Mutating an antibody Fv against ferrous iron transport protein A

The target is ferrous iron transport protein A from Proteocatella, or possibly one domain of it. Its site consists mostly of strands and their adjoining loops, with part of a helix alongside.

Target sequence: MPLSMAATNNEVTVMDFRGNSSVTRRLNELGLVKGTRIKVIQGSRNGSMLIKVLNSKLVINLSTAHGVIVA

Starting Fv: VH: EVKLDETGGGLVQPGRPMKLSCVASGFTFNPIFYNWVRQSPEKGLEWVAQILGSDFRPETYYSDSVKGRFTISRDDSKSSVYLQMNNLRAEDMGIYYCTSINEESVYWGQGTLVTVSA VL: DVVMTQTPLSLPVSLGDQASISCRSSQSLNPYNFFAAPHWYLQKPGQSPKLLIYKVSNRFSGVPDRFSGSGSGTDFTLKISRVEAEDLGVYFCSQMNADSETFGGGTKLEIK

Here is the predicted structure of the unmutated complex.
């Protein structure tokens, strides 16, 4: 499922990416690589998500998060 | 212009409470979170507490040195962040800064002095 | 917690000198994520700290180009190519891993 649809307080694993290679490379630089576990903290009122990746906060907008496939 | 104004510091006896306030203004985008950070000659800069910004539910985090004694909170209608400090100790003495954190920006207030003396 | 170790603690210089300040982290840092990368602050006398360099090497708005940052992994450096009187004060490195923030011990840049 898309990361944008993951429930709060759940841990999910990055499985794949929908975006082009440039977007995927940027996400990989932020620590979002296949097999990485993510904790979904919460969505924001402004269309972003707060997540934890490798024990660090990351703010990601929902359109970008929609391109990250998780399980 | 982003502005953070801390108030509420002063002289307090050990074991007593004190409440700090931080009034925030001038943001183009709401901060992701706020921190309280204190500064003393012995320990330098030391993070105290964090609260998520107004775009999120107000989840809070504390350093081990203050956990159970301090409470960070916010009032979005007043653009304010608070630090309730209970059971103050000599090691809590210092200048307390409110900071606001966004992607690629961090702003600091001017600080408010907390003196803990018997 | 991630420990940030700064050296030197005191850096006496003459105006116009090059200055170099080191910061070492106890864990590898991610320079692409603001909430995992090292940052540098300057605290001028009588003032609060102000952001100087973020994510290793990016100058914050209004910061002169004589300031530069570099590094990777656990080793990070702040350089001032030609020290001016307005550069005097205490420099701190920091990082925001997990739910906390940790700072280096500071480096006081002062005139010989």
């Amino acid at each position: 499922m898309p990361l944008s649809m993951a429930a709060t307080n759940n841990e999910v694993t990055v499985m794949d990416f929908r975006g082009n290679s440039s977007v995927t490379r940027r996400l990989n630089e932020l620590g979002l690589v296949k097999g990485t576990r993510i904790k979904v903290i919460q969505g924001s009122r402004n269309g972003s998500m707060l997540i934890k990746v490798l024990n660090s906060k990351l703010v990601i907008n929902l359109s970008t998060a929609h391109g990250v496939i998780v399980a | 212009e982003v502005k953070l104004d801390e108030t509420g510091g002063g002289l307090v006896q050990p074991g007593r409470p004190m409440k700090l306030s931080c009034v925030a203004s001038g943001f183009t985008f709401n901060p992701i979170f706020y921190n309280w950070v204190r500064q003393s000659p012995e320990k330098g800069l030391e993070w105290v507490a964090q609260i998520l910004g107004s775009d999120f539910r107000p989840e809070t985090y504390y350093s081990d040195s203050v956990k159970g004694r301090f409470t960070i909170s916010r009032d979005d209608s007043k653009s304010s962040v608070y630090l309730q400090m209970n059971n103050l100790r000599a090691e809590d003495m210092g200048i307390y800064y409110c900071t606001s954190i966004n992607e690629e920006s961090v702003y600091w207030g001017q600080g408010t002095l907390v003196t803990v003396s018997a | 917690d991630v420990v940030m170790t700064q050296t030197p603690l005191s850096l006496p210089v003459s105006l116009g000198d090059q200055a170099s300040i080191s910061c070492r982290s106890s864990q590898s840092l991610n320079p692409y994520n603001f909430f995992a990368a090292p940052h540098w602050y300057l605290q001028k006398p009588g003032q609060s700290p102000k952001l100087l360099i973020y994510k290793v090497s990016n100058r914050f708005s209004g910061v002169p180009d004589r300031f530069s940052g570099s590094g990777s992994g656990t080793d990070f450096t702040l350089k001032i190519s030609r020290v001016e009187a307005e550069d005097l004060g205490v420099y701190f490195c920091s990082q925001m891993n997990a739910d906390s923030e940790t700072f280096g011990g500071g480096t006081k840049l002062e005139i010989k």

Numbering runs sequentially along each chain and follows no antibody scheme. Every structure here, and every call on whether binding rises, falls or holds, is computed rather than measured.

The target's strands present hydrophobic I41, L50 and V59, polar Q42 and S56, and positively charged K52 and K57. Its loops supply R45, N46 and N55, and the helix supplies E29. The starting Fv serves as the current lead until a trial improves on it.

1. Light-chain N30F, in CDR-L1, is likely a large setback. The asparagine hydrogen-bonds to the backbone of target E29, while the phenylalanine variant cannot be placed reliably on the target. A phenyl ring cannot make that bond and needs more room, and either could explain the loss.

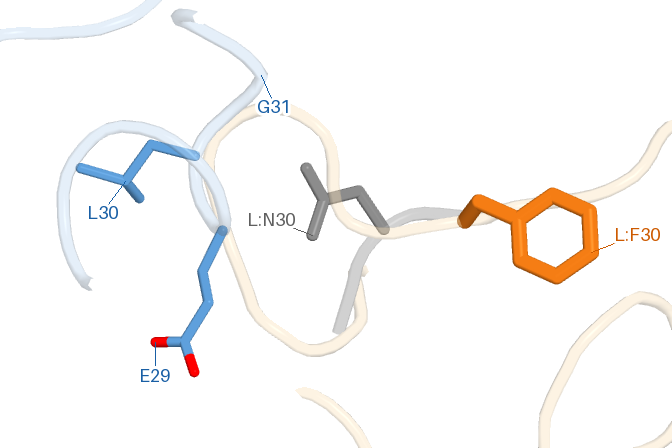
Light-chain N30F is overlaid on the earlier pose near target E29, L30 and G31, with the old side chain gray, the new one orange and target residues blue. The close-ups each come from a single predicted structure, whose polar contacts are dashed; some don't hold up in repeat predictions, and the text doesn't count them.

2. The predicted binding call for light-chain Y32F with N33G, both in CDR-L1, is a large loss. In the current lead, the tyrosine rests against target E29 and the asparagine hydrogen-bonds to the backbone of target K57. The variant has no dependable bound structure. Glycine removes a bonding side chain and may loosen the loop, but its effect cannot be separated from that of the missing tyrosine hydroxyl.

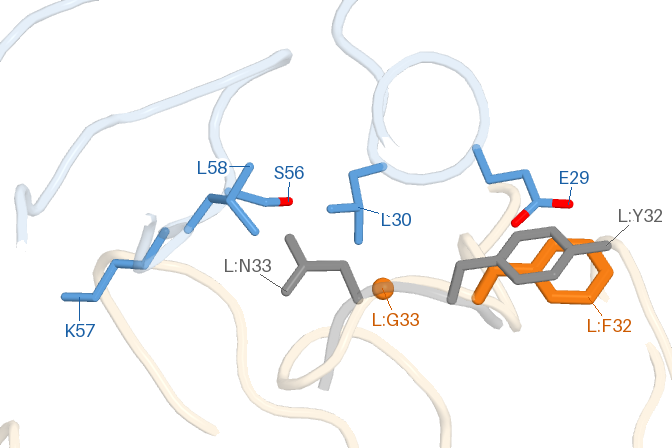
Light-chain Y32F and N33G are overlaid on the earlier pose near target E29, L30 and K57.

3. Per the model, binding after light-chain N97K, in CDR-L3, moves sharply upward from the current lead. The asparagine hydrogen-bonds to target S56, whereas the lysine only grazes target L54, N55 and S56. These contacts do not explain the gain. The mutation is carried forward.

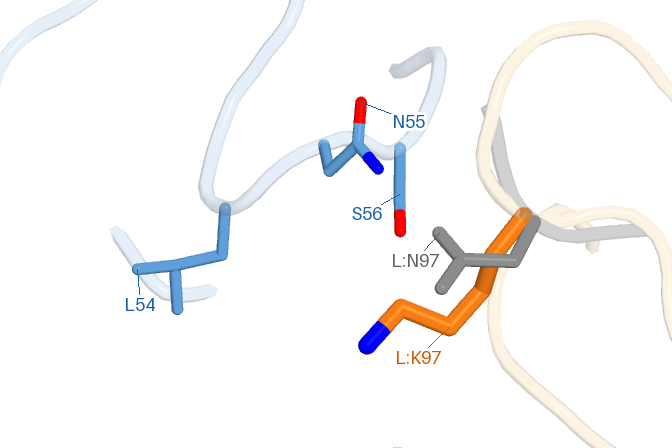
Light-chain N97K is shown beside target L54, N55 and S56.

4. Light-chain Y32L and K97N, when placed in the current lead, are predicted to shift binding very unfavorably. The leucine lies against target E29, as the tyrosine does. The restored asparagine skims target N55 and S56, and light-chain A98 gains a backbone hydrogen bond to target K57. Giving up the lysine is a plausible cause in view of trial 3, though the leucine may contribute.

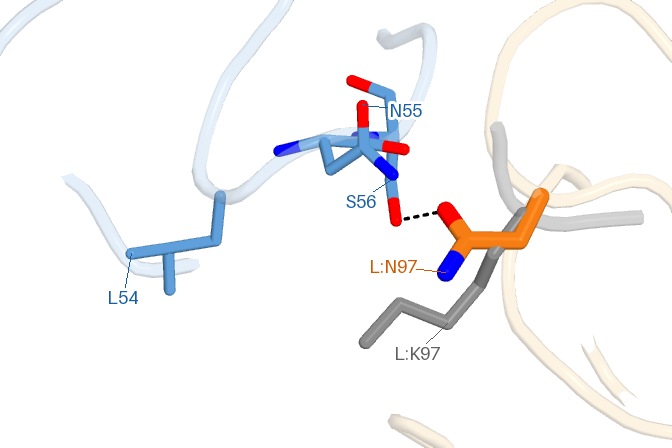
Light-chain K97N is shown beside target L54, N55 and S56.

5. Per the model, light-chain D99Y, in CDR-L3, probably impairs recognition of the target severely. The aspartate forms salt bridges with target K52 and K57, and with tyrosine the Fv's placement becomes uncertain. The mutation both removes a negative charge near these lysines and introduces a bulky ring, so the cause could be electrostatic, steric or both.

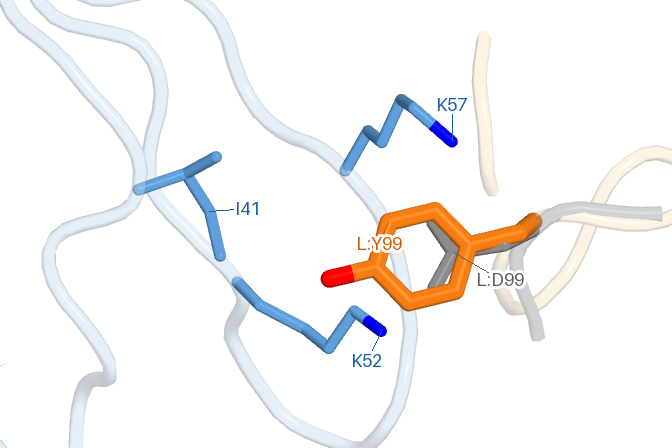
Light-chain D99Y is overlaid on the earlier pose near target I41, K52 and K57.

6. Light-chain A36S, in CDR-L1, together with K97N is likely a major setback. Serine, like alanine, only brushes target S56, and the asparagine settles against target N55. Heavy-chain E103 gains a hydrogen bond to the backbone of target V59, while light-chain A98 gains packing with target K52 and a backbone hydrogen bond to target K57. However, light-chain N33 loses its hydrogen bond and light-chain D99 its salt bridges. Neither mutation is isolated here, but both trials that undo N97K fare badly, which suggests the lysine matters.

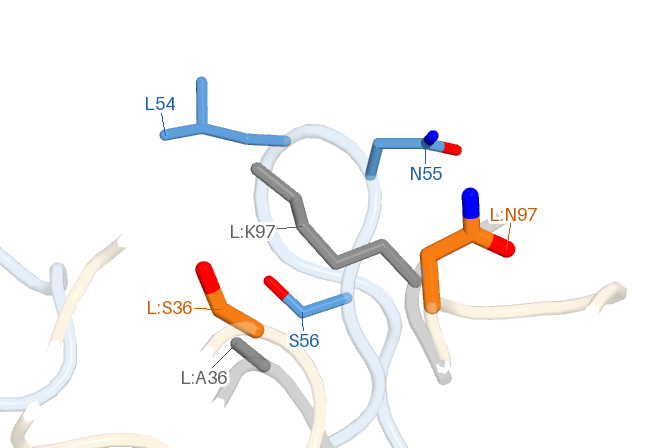
Light-chain A36S and K97N are shown with target L54, N55 and S56.

7. The computed binding call for heavy-chain S54M with R57E, both in CDR-H2, is a gain. The methionine keeps the serine's backbone hydrogen bond to target R45. The glutamate keeps the arginine's packing and backbone hydrogen bond with target Q42, and adds a salt bridge to target R45. An acid plausibly suits this spot, since target R45 also has the like charge of heavy-chain framework R74 nearby. The credit still belongs to the pair, and both mutations join the current lead.

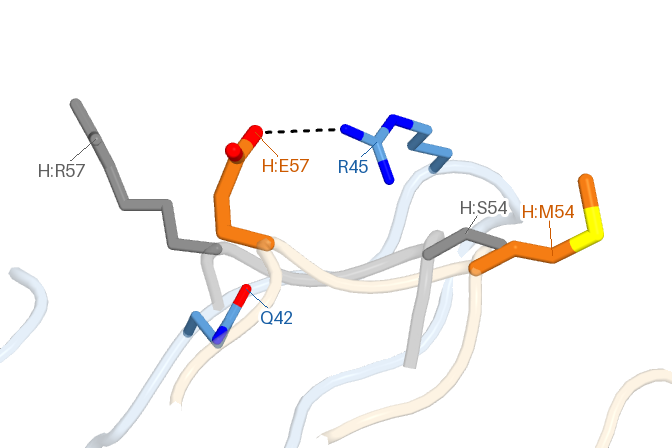
Heavy-chain S54M and R57E are shown with target Q42 and R45.

8. Modelled binding after light-chain A98F, in CDR-L3, moves upward relative to the current lead. The alanine offers just a backbone-to-backbone hydrogen bond with target N55. Phenylalanine retains it, adds a backbone hydrogen bond to target K57, and nestles against target I41, K52, N55, S56 and K57. The ring probably benefits from covering the isoleucine and the hydrocarbon stems of the lysines. Light-chain D99 loses its salt bridges, so their loss alone seems unlikely to explain trial 5. A98F is carried forward.

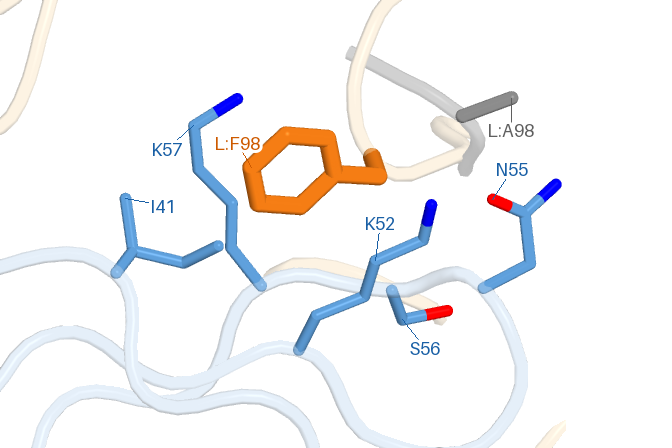
Light-chain A98F is shown among target I41, K52, N55, S56 and K57.

9. Heavy-chain D55S, when placed in CDR-H2 of the current lead, leaves predicted binding about where it was. The hydrogen bond to target N46 disappears, while the backbone-to-backbone bond with target R45 persists. The bond to target N46 therefore appears dispensable. With no gain, the current lead keeps its aspartate.

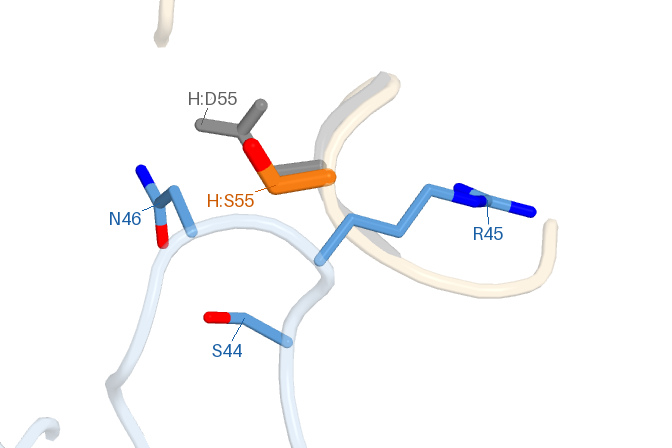
Heavy-chain D55S is shown beside target S44, R45 and N46.

10. Per the model, heavy-chain E57Q probably leaves recognition of the target intact. Glutamine preserves the packing and backbone hydrogen bond with target Q42 but gives up the salt bridge to target R45. This argues against that bridge as the source of the gain in trial 7, which may instead come from removing the arginine or adding the methionine. The glutamate stays.

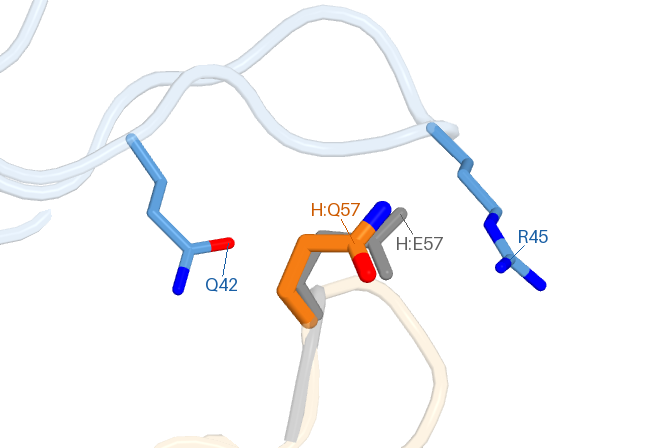
Heavy-chain E57Q is shown with target Q42 and R45.

11. Heavy-chain E59S, in CDR-H2, is likely a wash. The glutamate makes only glancing contact with target Q42, while the serine hydrogen-bonds to it. A new polar bond may do little more than replace bonds to water, which would fit this result. The mutation is not kept.

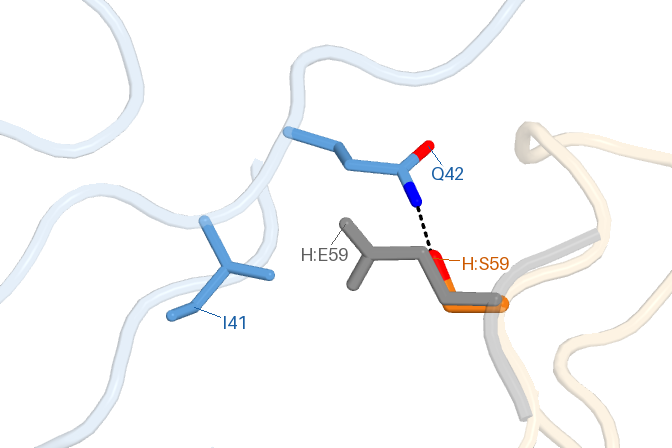
Heavy-chain E59S is shown near target I41 and Q42.

12. The predicted binding call for light-chain N33Y is a steep loss. The asparagine hydrogen-bonds to the backbone of target K57, and the tyrosine variant yields no trustworthy arrangement of the complex. Read alongside the glycine in trial 2, this suggests that the position needs a compact polar side chain of the right length to reach the target's backbone.

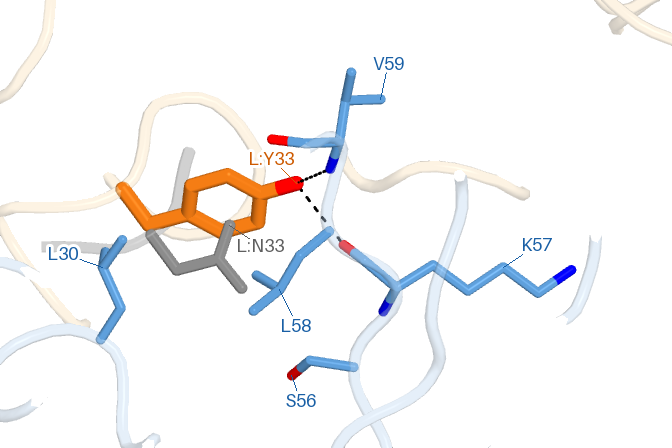
Light-chain N33Y is overlaid on the earlier pose near target L30, K57, L58 and V59.

13. Per the model, binding after heavy-chain D55N moves neither up nor down appreciably. Asparagine maintains the backbone-to-backbone bond with target R45, and leans on target N46 where the aspartate hydrogen-bonds to it. As in trial 9, the negative charge seems unnecessary. The current lead is unchanged.

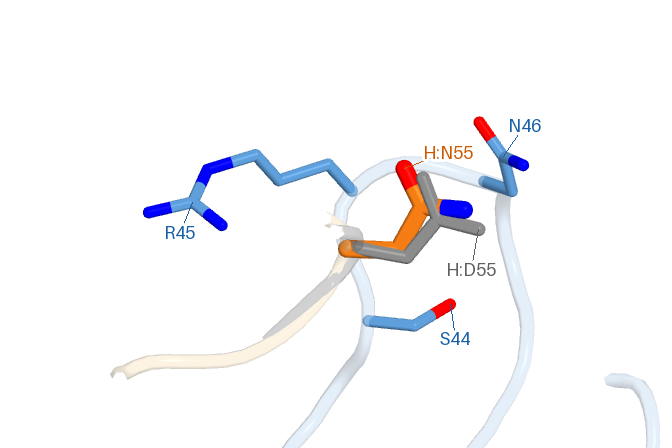
Heavy-chain D55N is shown beside target S44, R45 and N46.

14. Heavy-chain F56Y, when placed in CDR-H2 of the current lead, is expected to leave binding much as it was. Phenylalanine lies across target Q42, G43, S44 and L50. Tyrosine retains the packing with target Q42 and L50, and heavy-chain D55 gains a backbone hydrogen bond to target R45. Either ring seems to supply the packing that matters, and the phenylalanine stays.

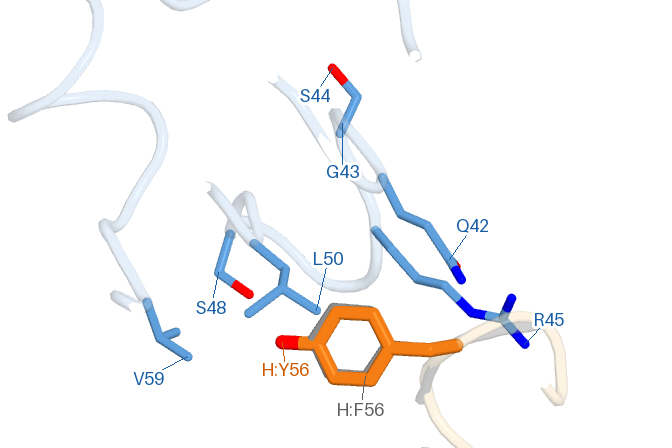
Heavy-chain F56Y is shown among target Q42, G43, S44, R45 and L50.

15. Per the model, heavy-chain D55Q with E57S probably impairs recognition of the target greatly. The old residues engage target Q42, R45 and N46, but neither replacement holds a lasting contact, and the Fv shifts on the target. Heavy-chain I32 and L52 come away from target V59 and L50 respectively, and heavy-chain M54 loses its backbone hydrogen bond to target R45. Each position tolerates other mutations singly, so one of these side chains, or their combination, may disturb how CDR-H2 sits. Neither is kept.

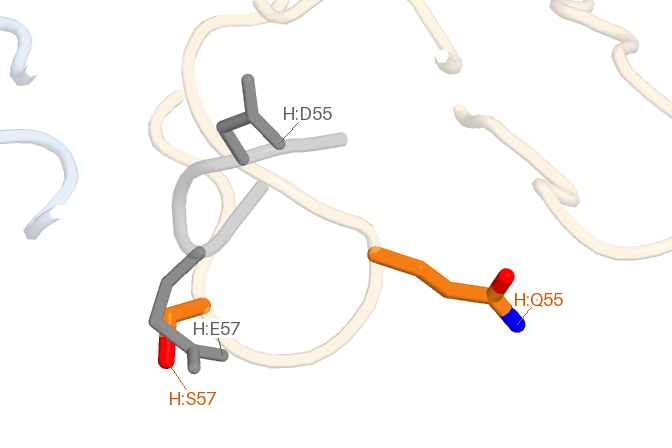
Heavy-chain D55Q and E57S are shown with the earlier binder overlaid on the new pose and no target residue near enough to draw.

The best design is the one from trial 8, carrying heavy-chain S54M and R57E with light-chain N97K and A98F. It is predicted to bind far better than the starting Fv, and its interface is modelled with confidence.

Final Fv: VH: EVKLDETGGGLVQPGRPMKLSCVASGFTFNPIFYNWVRQSPEKGLEWVAQILGMDFEPETYYSDSVKGRFTISRDDSKSSVYLQMNNLRAEDMGIYYCTSINEESVYWGQGTLVTVSA VL: DVVMTQTPLSLPVSLGDQASISCRSSQSLNPYNFFAAPHWYLQKPGQSPKLLIYKVSNRFSGVPDRFSGSGSGTDFTLKISRVEAEDLGVYFCSQMKFDSETFGGGTKLEIK

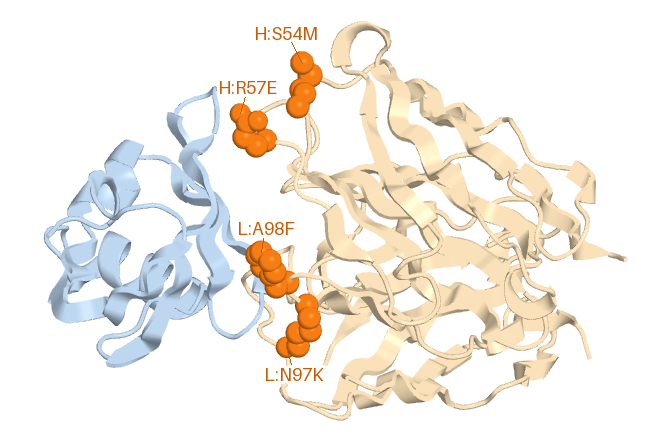
The final complex is shown with the target pale blue, the binder pale orange and the side chains that differ from the start as orange spheres.

In light-chain CDR-L3, the predictions favor lysine at 97, for reasons the contacts leave open, and phenylalanine at 98 to cover the patch around target I41, K52 and K57. They prefer aspartate to tyrosine at light-chain 99, although its salt bridges appear expendable. In CDR-L1, they favor light-chain N30 and N33, whose small amides suit the target's backbone, and strongly disfavor the aromatic rings tried there.

In heavy-chain CDR-H2, the predictions favor preserving the backbone hydrogen bonds to target Q42 and R45. That goes with aspartate, asparagine or serine at 55, an aromatic ring at 56, and methionine at 54 paired with glutamate or glutamine at 57. They argue against combining heavy-chain D55Q and E57S.

The remaining modelled contacts are not tested individually: heavy-chain I32 and E103 meet target V59, heavy-chain F33 and Q50 meet target K57, and heavy-chain L52 meets target L50. Light-chain Y32 rests on target E29, and light-chain F35 on target K57 and V59. Overall, the predictions favor aromatic packing and intact hydrogen bonds involving backbone over extra salt bridges or bonds between side chains.